A minibinder against thioredoxin

Target, thioredoxin: MFELDKDTFETEVLQGTGYVLVDFWSEGCEPCKALMPDIQEMEKTYGEQVRFTKLDTTKARRLAIKEKVLGLPTIAIYKDGQKIDELTKEDATAANVEAMVKKYI

Starting binder: GESPEFRELMEAVRIIAKEIAKKYGMSKRQLRRFVRSVRRVAERRYGRRAKPPTDEQKDEFLDKLMEFVYQ

Predicted structure:
């Protein structure tokens, strides 16, 4: 899973094309860390249709806020540089994330 | 005027406040009062023009604000 920072979020997500999934997480977010393996497994299945990435919000706090990511975990889908869907906090379950991914492929 | 760093902090505060206002149905007047209150706190902490807030200070301020509004 591609690890984003402040600069690569701009180039790979906002200026990117196609579907990009962003896993917004932090070290202090235990549910984020528990969910990550499930997202990594989904990449094996859907990675050719959706680009899977992650962003550590402790290193990009103001960027996450600009993207209106105020709670964690947040799993968002971008299409051609625009956020088109997201799941946040208790809604960000493995089952819900997989259903969201399948909706756009 | 205010430092670019302080302006950046307040931009993030306004984004958070707008999202909270949508969630709880706050009026524009309530939103302005909330932002003004947060700005007053930020000015008290970082209002010296010769000493703008660092990235770490801005992030810490925003973290505490989010904890307050999302508890």
């Amino acid at each position: 899973m591609f690890e984003l920072d402040k600069d690569t979020f701009e180039t790979e997500v906002l200026q990117g094309t196609g579907y990009v999934l962003v896993d917004f997480w932090s070290e202090g977010c235990e549910p984020c860390k528990a969910l990550m393996p499930d997202i990594q497994e989904m990449e094996k299945t859907y990675g050719e249709q959706v680009r899977f990435t992650k962003l550590d919000t402790t290193k990009a706090r103001r960027l996450a806020i600009k993207e209106k990511v105020l709670g964690l975990p947040t799993i968002a889908i971008y299409k051609d540089g625009q956020k088109i869907d997201e799941l946040t906090k208790e809604d960000a379950t493995a089952a819900n994330v997989e259903a969201m991914v399948k909706k756009y492929i | 005027g205010e430092s670019p760093e302080f302006r950046e902090l307040m931009e993030a505060v306004r984004i958070i406040a707008k999202e909270i206002a949508k969630k709880y149905g706050m009026s524009k007047r309530q939103l302005r009062r909330f932002v003004r209150s947060v700005r007053r706190v930020a000015e008290r902490r970082y209002g010296r023009r010769a000493k703008p807030p660092t990235d770490e200070q801005k992030d810490e301020f925003l973290d505490k604000l989010m904890e307050f509004v999302y508890q």

All structures and binding outcomes described here are computed predictions, and none comes from an experiment.

1. The binder mutations Ala12Arg/Asp59Glu are predicted to destabilize the complex. In the starting binder, Ala12 on helix 1 grazes target Ile65, while Asp59 on helix 3 lies against target Arg61 and forms a salt bridge with Arg62. The variant has no reliable placement. An added positive charge near these arginines may be unwelcome, or the longer acid may fit poorly. The starting binder remains the parent sequence.

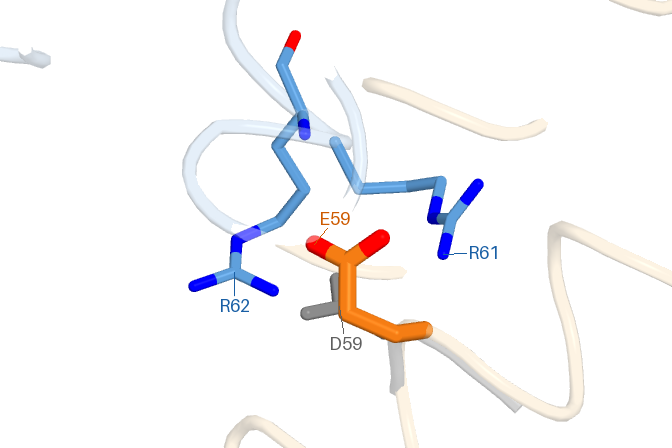
Asp59Glu overlaid on the parent's pose, with the old side chain gray, the new one orange, and target Arg61 and Arg62 blue. These views use one predicted model apiece and draw its polar contacts as dashes; only those that persist from model to model count as bonds in the text.

2. With Ile15Trp, the modelled interaction gets weaker. Ile15, on binder helix 1, rests against target Ile65 and Lys66, whereas the variant cannot be positioned with confidence. The indole ring is probably too bulky for this site, and isoleucine stays.

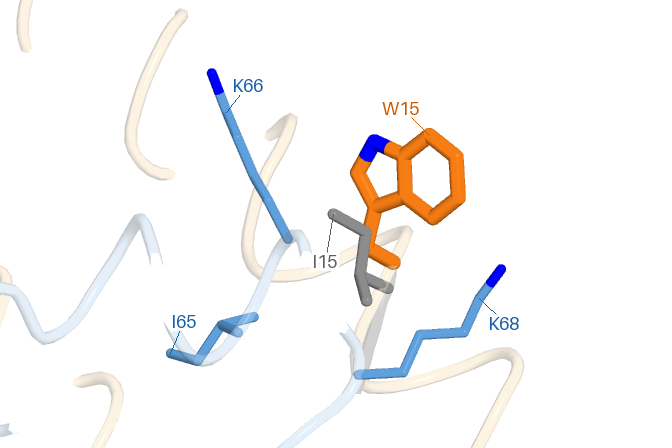
Ile15Trp overlaid on the parent's pose, beside target Ile65, Lys66 and Lys68.

3. Ala12Leu is predicted to stabilize the complex greatly. Where alanine only brushes target Ile65, leucine packs against Arg62, Ile65 and Lys66. It appears to fill a vacant space lined by the isoleucine and the hydrocarbon stems of the two basic residues, which offer nonpolar surface despite their charged tips. This variant becomes the parent sequence.

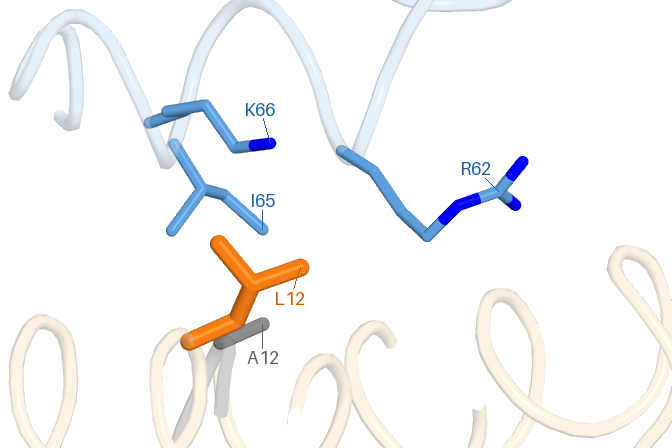
Ala12Leu with target Arg62, Ile65 and Lys66.

4. Leu12Gln/Asp59Leu makes the modelled interaction much weaker. A polar amide replaces the leucine lying against target Arg62, Ile65 and Lys66, and a hydrocarbon replaces an acid paired with Arg62. No dependable pose emerges, and either mismatch could be responsible. Both mutations are dropped.

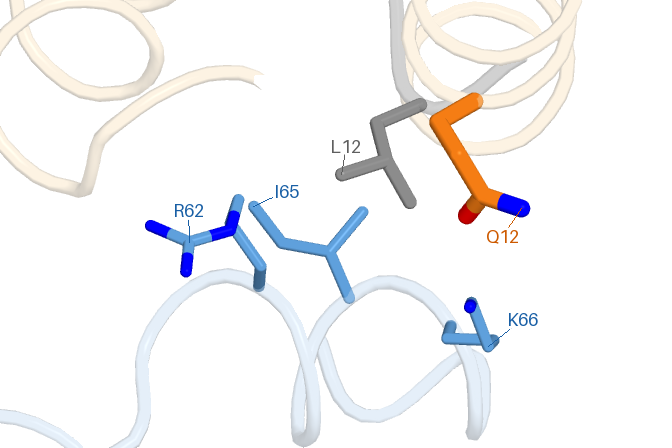
Leu12Gln superimposed on the parent's pose, with target Arg62, Ile65 and Lys66.

5. Leu12Ile/Pro53Leu is predicted to destabilize the complex severely. Isoleucine meets the same target residues as leucine, and binder position 53, in a loop, has no lasting target contact in either form, so the contacts do not explain the loss. Beta branching may suit helix 1 less well, or the loop may need proline's rigidity. The parent sequence stands.

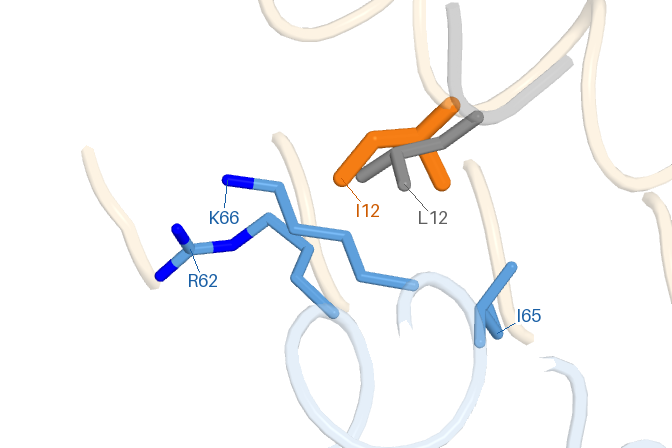
Leu12Ile with target Arg62, Ile65 and Lys66.

6. With Glu8Asn/Leu12Glu, the modelled interaction weakens sharply. In the parent sequence, Glu8 on helix 1 forms a salt bridge with target Arg62, and Leu12 packs nearby. The variant has no trustworthy pose and is discarded. Although the target is basic here, burying a carboxylate against its Ile65 is likely to be costly.

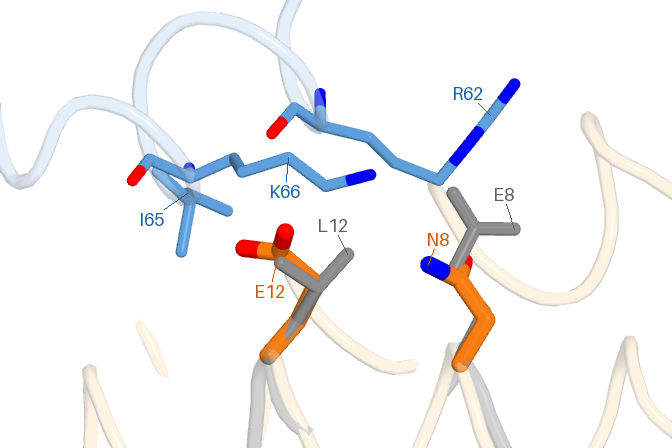
Glu8Asn/Leu12Glu overlaid on the parent's pose, near target Arg62, Ile65 and Lys66.

7. Lys58Asp/Asp63Tyr, on binder helix 3, is predicted to destabilize the complex. Lys58 lies against target Arg62 despite their like charges, whereas Asp58 only skims Arg61. Tyr63 still rests on target Arg61 but lacks aspartate's salt bridge. Binder Glu8 and Asp55 also lose their salt bridges to target Arg62, and Asp55 its backbone hydrogen bond. New packing of binder Met66, Val69 and Tyr70 on target Ile65, Leu70 and Gly71, respectively, apparently fails to compensate, and the variant is set aside.

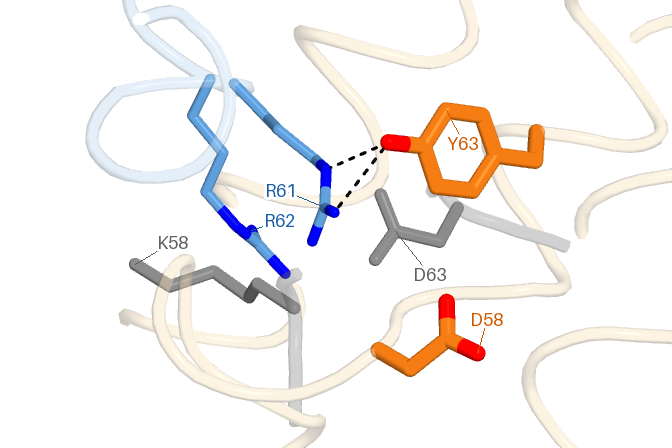
Lys58Asp/Asp63Tyr with target Arg61 and Arg62.

8. With Glu19Arg/Ala50Lys, the modelled interaction gets stronger. Position 19 on binder helix 1 leans on target Leu70 as either residue, while loop position 50 makes no steady contact before or after. Binder Ile15 gains packing against target Lys68, which may reflect a small adjustment of helix 1. Neither mutation can be credited alone, and both enter the parent sequence.

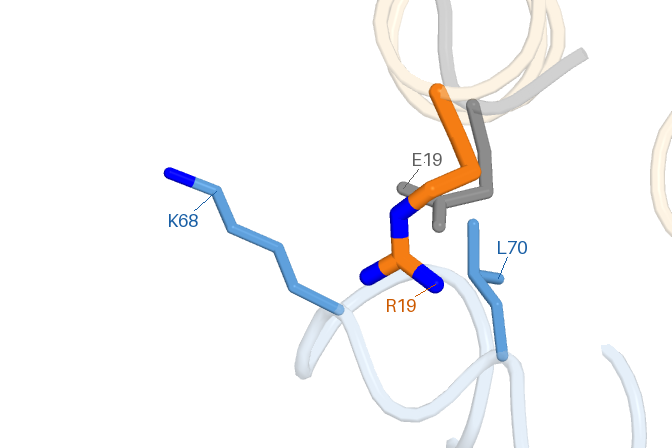
Glu19Arg with target Lys68 and Leu70.

9. Glu60Ala/Tyr70Arg is predicted to stabilize the complex. Both sites lie on binder helix 3. Position 60 has no persistent target contact as either residue, and Arg70 gives up the faint touch that Tyr70 makes with target Leu70. The contacts offer no explanation for the gain. Both mutations are carried forward.

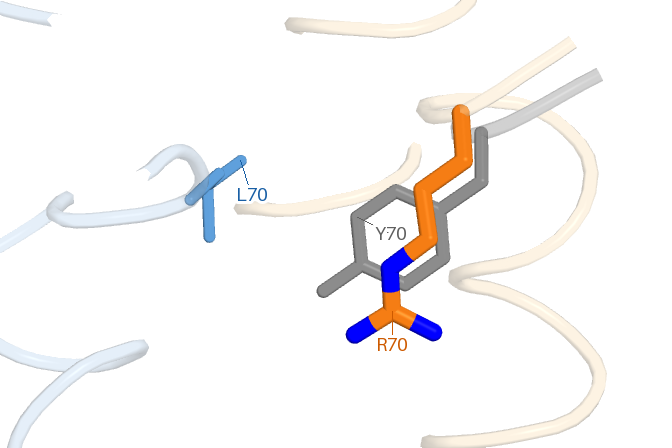
Binder Tyr70Arg with target Leu70.

10. Ile16Leu weakens the modelled interaction. Ile16, on binder helix 1, packs against target Ile65, and leucine reaches both Ile65 and Leu70. Touching more of the target need not mean fitting it better, and isoleucine's shape may suit the interface or the binder's own core more closely. Ile16 is retained.

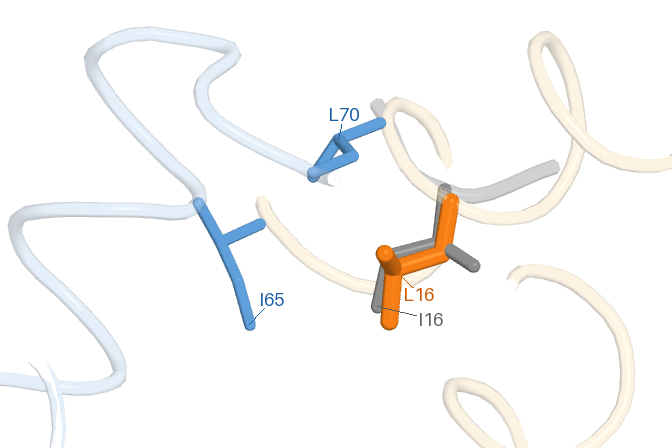
Ile16Leu with target Ile65 and Leu70.

11. Leu12Ala/Lys50Ala is predicted to destabilize the complex greatly. Packing against target Arg62, Ile65 and Lys66 shrinks to a glancing contact with Ile65, while binder position 50 still has no steady partner. Binder Ile15 and Asp63 gain packing on target Leu70 and Arg61, respectively. Given variant 3, the missing leucine is the likely main cause, and the parent sequence is kept.

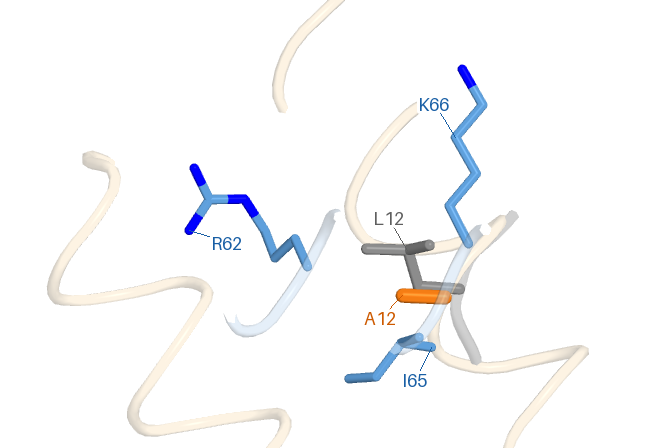
Leu12Ala with target Arg62, Ile65 and Lys66.

12. With Glu11Asp/Asp59Tyr, the modelled interaction becomes far weaker. Glu11 on binder helix 1 hardly reaches target Lys66, whereas Asp59 engages both Arg61 and Arg62. Exchanging that acid for a large neutral ring is the more plausible cause, though the variant's pose is too uncertain to show it. Neither mutation is adopted.

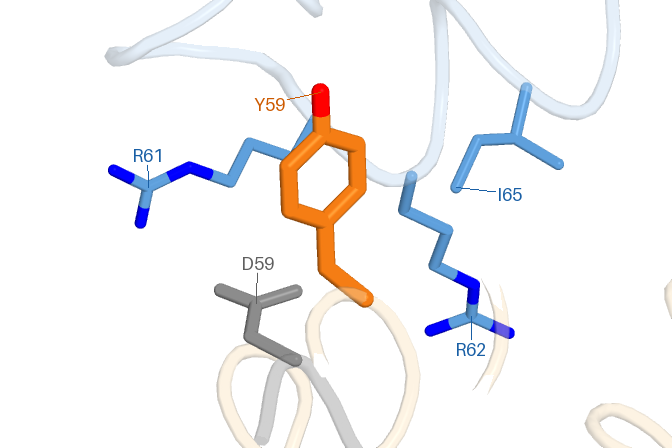
Asp59Tyr with target Arg61, Arg62 and Ile65.

13. Arg19Glu/Lys58Phe is predicted to destabilize the complex substantially. Glu19 still contacts target Leu70, and Phe58 still lies on Arg62, now without a like charge. However, binder Asp55 and Leu62 stop packing against that arginine, and Asp55 loses its backbone hydrogen bond to it. The ring may disturb this cluster, although the charge reversal at position 19 could also contribute. The parent sequence is unchanged.

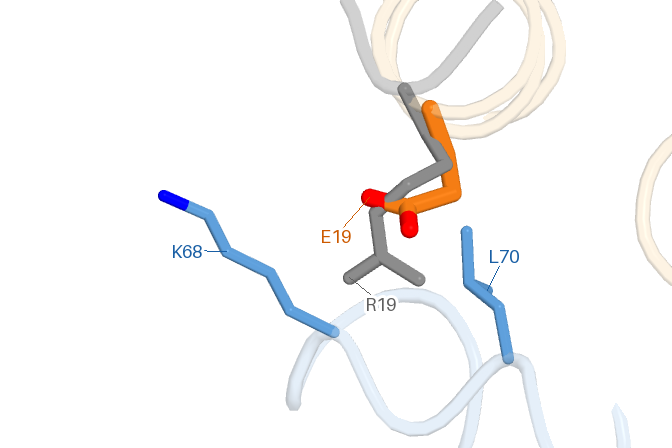
Arg19Glu with target Lys68 and Leu70.

14. Leu12Tyr/Ile15Gln leaves the modelled interaction much weaker. The two aliphatic residues of the parent sequence together cover target Arg62, Ile65, Lys66 and Lys68, and without them the binder finds no convincing placement. Tyrosine may be too large and glutamine too polar for this patch. The variant is dropped.

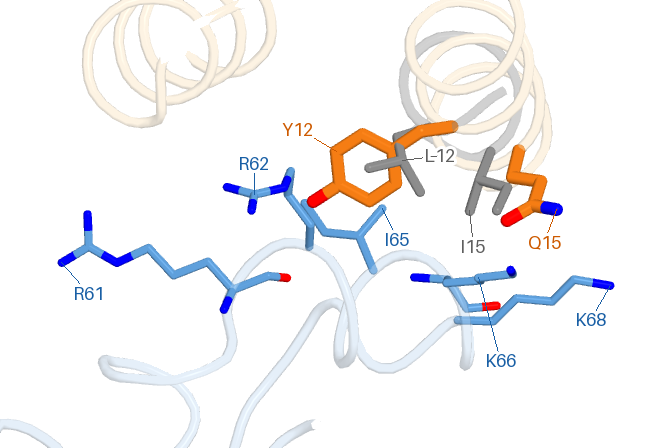
Leu12Tyr/Ile15Gln superimposed on the parent's pose, with target Arg61, Arg62, Ile65, Lys66 and Lys68.

15. Asp59Gln is predicted to destabilize the complex severely. Aspartate rests on target Arg61 and pairs with Arg62, and this single change is enough to leave the pose uncertain. Glutamine is both neutral and longer, which suggests a need for a short acid, consistent with the variants carrying glutamate, leucine or tyrosine here. Asp59 stays.

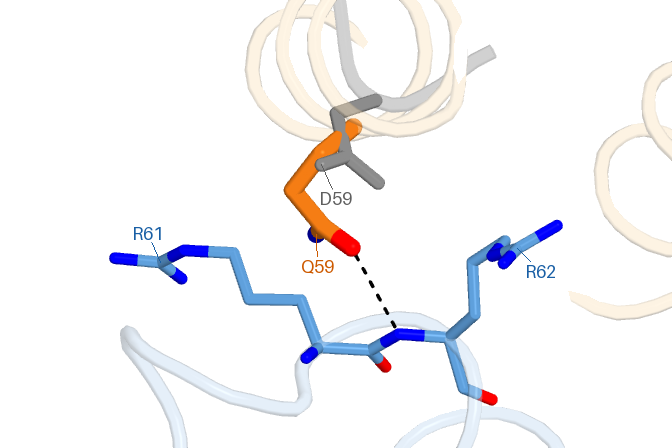
Asp59Gln with target Arg61 and Arg62.

16. With Glu8Asp, the modelled interaction is essentially unchanged. The shorter acid loses the salt bridge to target Arg62 and makes no lasting contact in its place. That bridge seems dispensable, perhaps because binder Asp55 and Asp59 already pair with the same arginine. The parent sequence keeps Glu8.

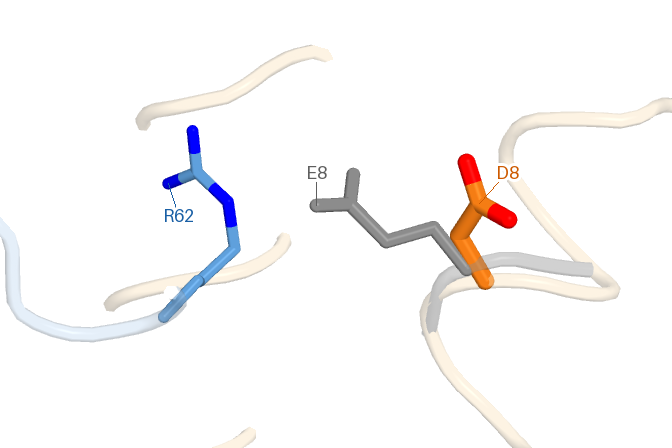
Glu8Asp with target Arg62.

17. Asp55Gln/Lys58Asn is predicted to destabilize the complex greatly. Asp55, on binder helix 3, holds target Arg62 through packing, a salt bridge and a backbone hydrogen bond, with Lys58 lying alongside. Gln55 merely brushes target Lys6 and Arg62, and Asn58 scarcely meets Arg62. Binder Asp59 also loses its salt bridge to that arginine, and binder Leu62 its packing there, suggesting that these contacts support one another. The variant is not kept.

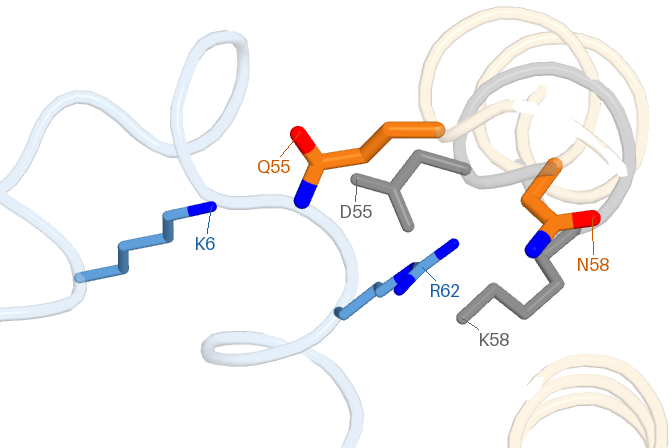
Asp55Gln/Lys58Asn with target Lys6 and Arg62.

18. With Glu8Phe/Ile16Met, the modelled interaction gets far weaker. The mutations replace an acid paired with target Arg62 and a branched side chain resting on Ile65, and no reliable pose results. Since variant 16 tolerates losing the salt bridge, phenylalanine's bulk or methionine's different shape is the likelier cause. Both mutations are discarded.

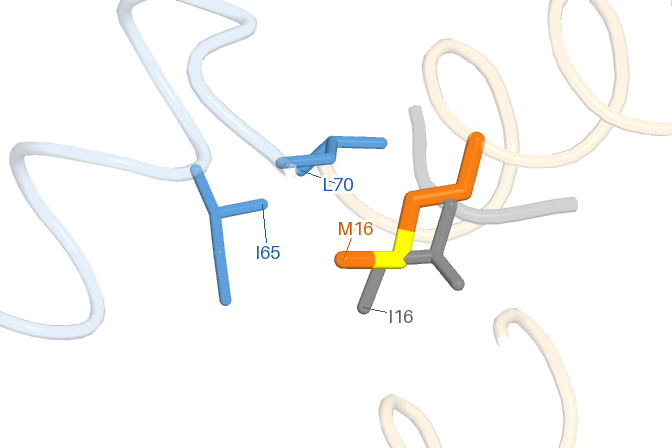
Ile16Met overlaid on the parent's pose, beside target Ile65 and Leu70.

19. Glu8Asp/Lys58Tyr is predicted to destabilize the complex sharply. Asp8 again lacks the salt bridge to target Arg62. Tyr58 packs against that arginine as lysine does, but binder Asp55 loses its backbone hydrogen bond to it. Because Glu8Asp alone changes little, the tyrosine is probably responsible, perhaps by crowding Asp55 as phenylalanine may in variant 13. The parent sequence stands.

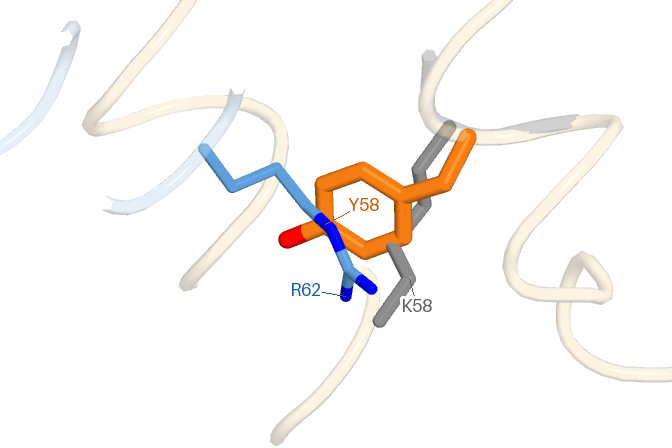
Lys58Tyr with target Arg62.

The best design is variant 9, which carries Ala12Leu/Glu19Arg/Ala50Lys/Glu60Ala/Tyr70Arg. Its interface is modelled with confidence, and its complex is predicted to be far more stable than that of the starting binder.

Final binder: GESPEFRELMELVRIIAKRIAKKYGMSKRQLRRFVRSVRRVAERRYGRRKKPPTDEQKDAFLDKLMEFVRQ

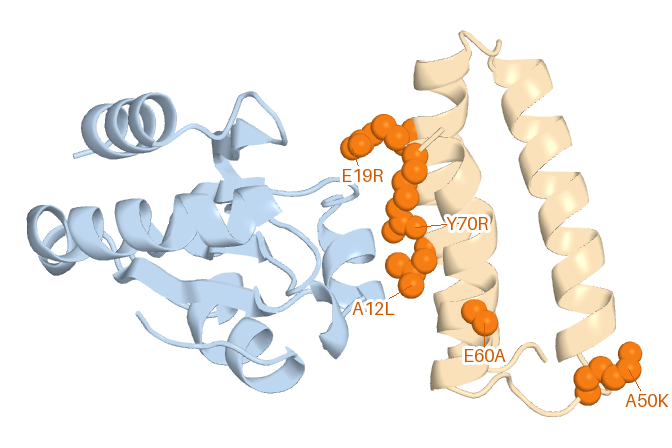
The whole final complex, with the target pale blue, the binder pale orange, and side chains that differ from the start as orange spheres.

The predictions favor a binder that covers the nonpolar surface around thioredoxin's Ile65 with medium-sized aliphatic side chains and meets its Arg61 and Arg62 with acids. On binder helix 1, leucine at position 12 gives the clearest single gain, and isoleucine is preferred to the alternatives tried at 15 and 16. Binder Leu62 adds packing on target Arg62 and Ile65, and binder Met66 on target Leu70, though neither is tested by mutation. Binder Arg19 also rests on target Leu70 but, like Lys50, Ala60 and Arg70, shows its benefit only as part of a pair.

On binder helix 3, the favored arrangement has Asp55 and Asp59 paired with target Arg62 and Asp63 with target Arg61, the evidence being most direct for Asp59. Binder Lys58 is best left in place despite its charge, since every variant replacing it loses neighboring contacts with target Arg62, whereas the salt bridge from binder Glu8 appears optional. The predictions disfavor removing those aspartates, placing aromatic rings at binder position 15 or 58, and shrinking Leu12 to alanine. Polar, charged or aromatic residues at position 12 also fare poorly, although each is seen only alongside a second mutation.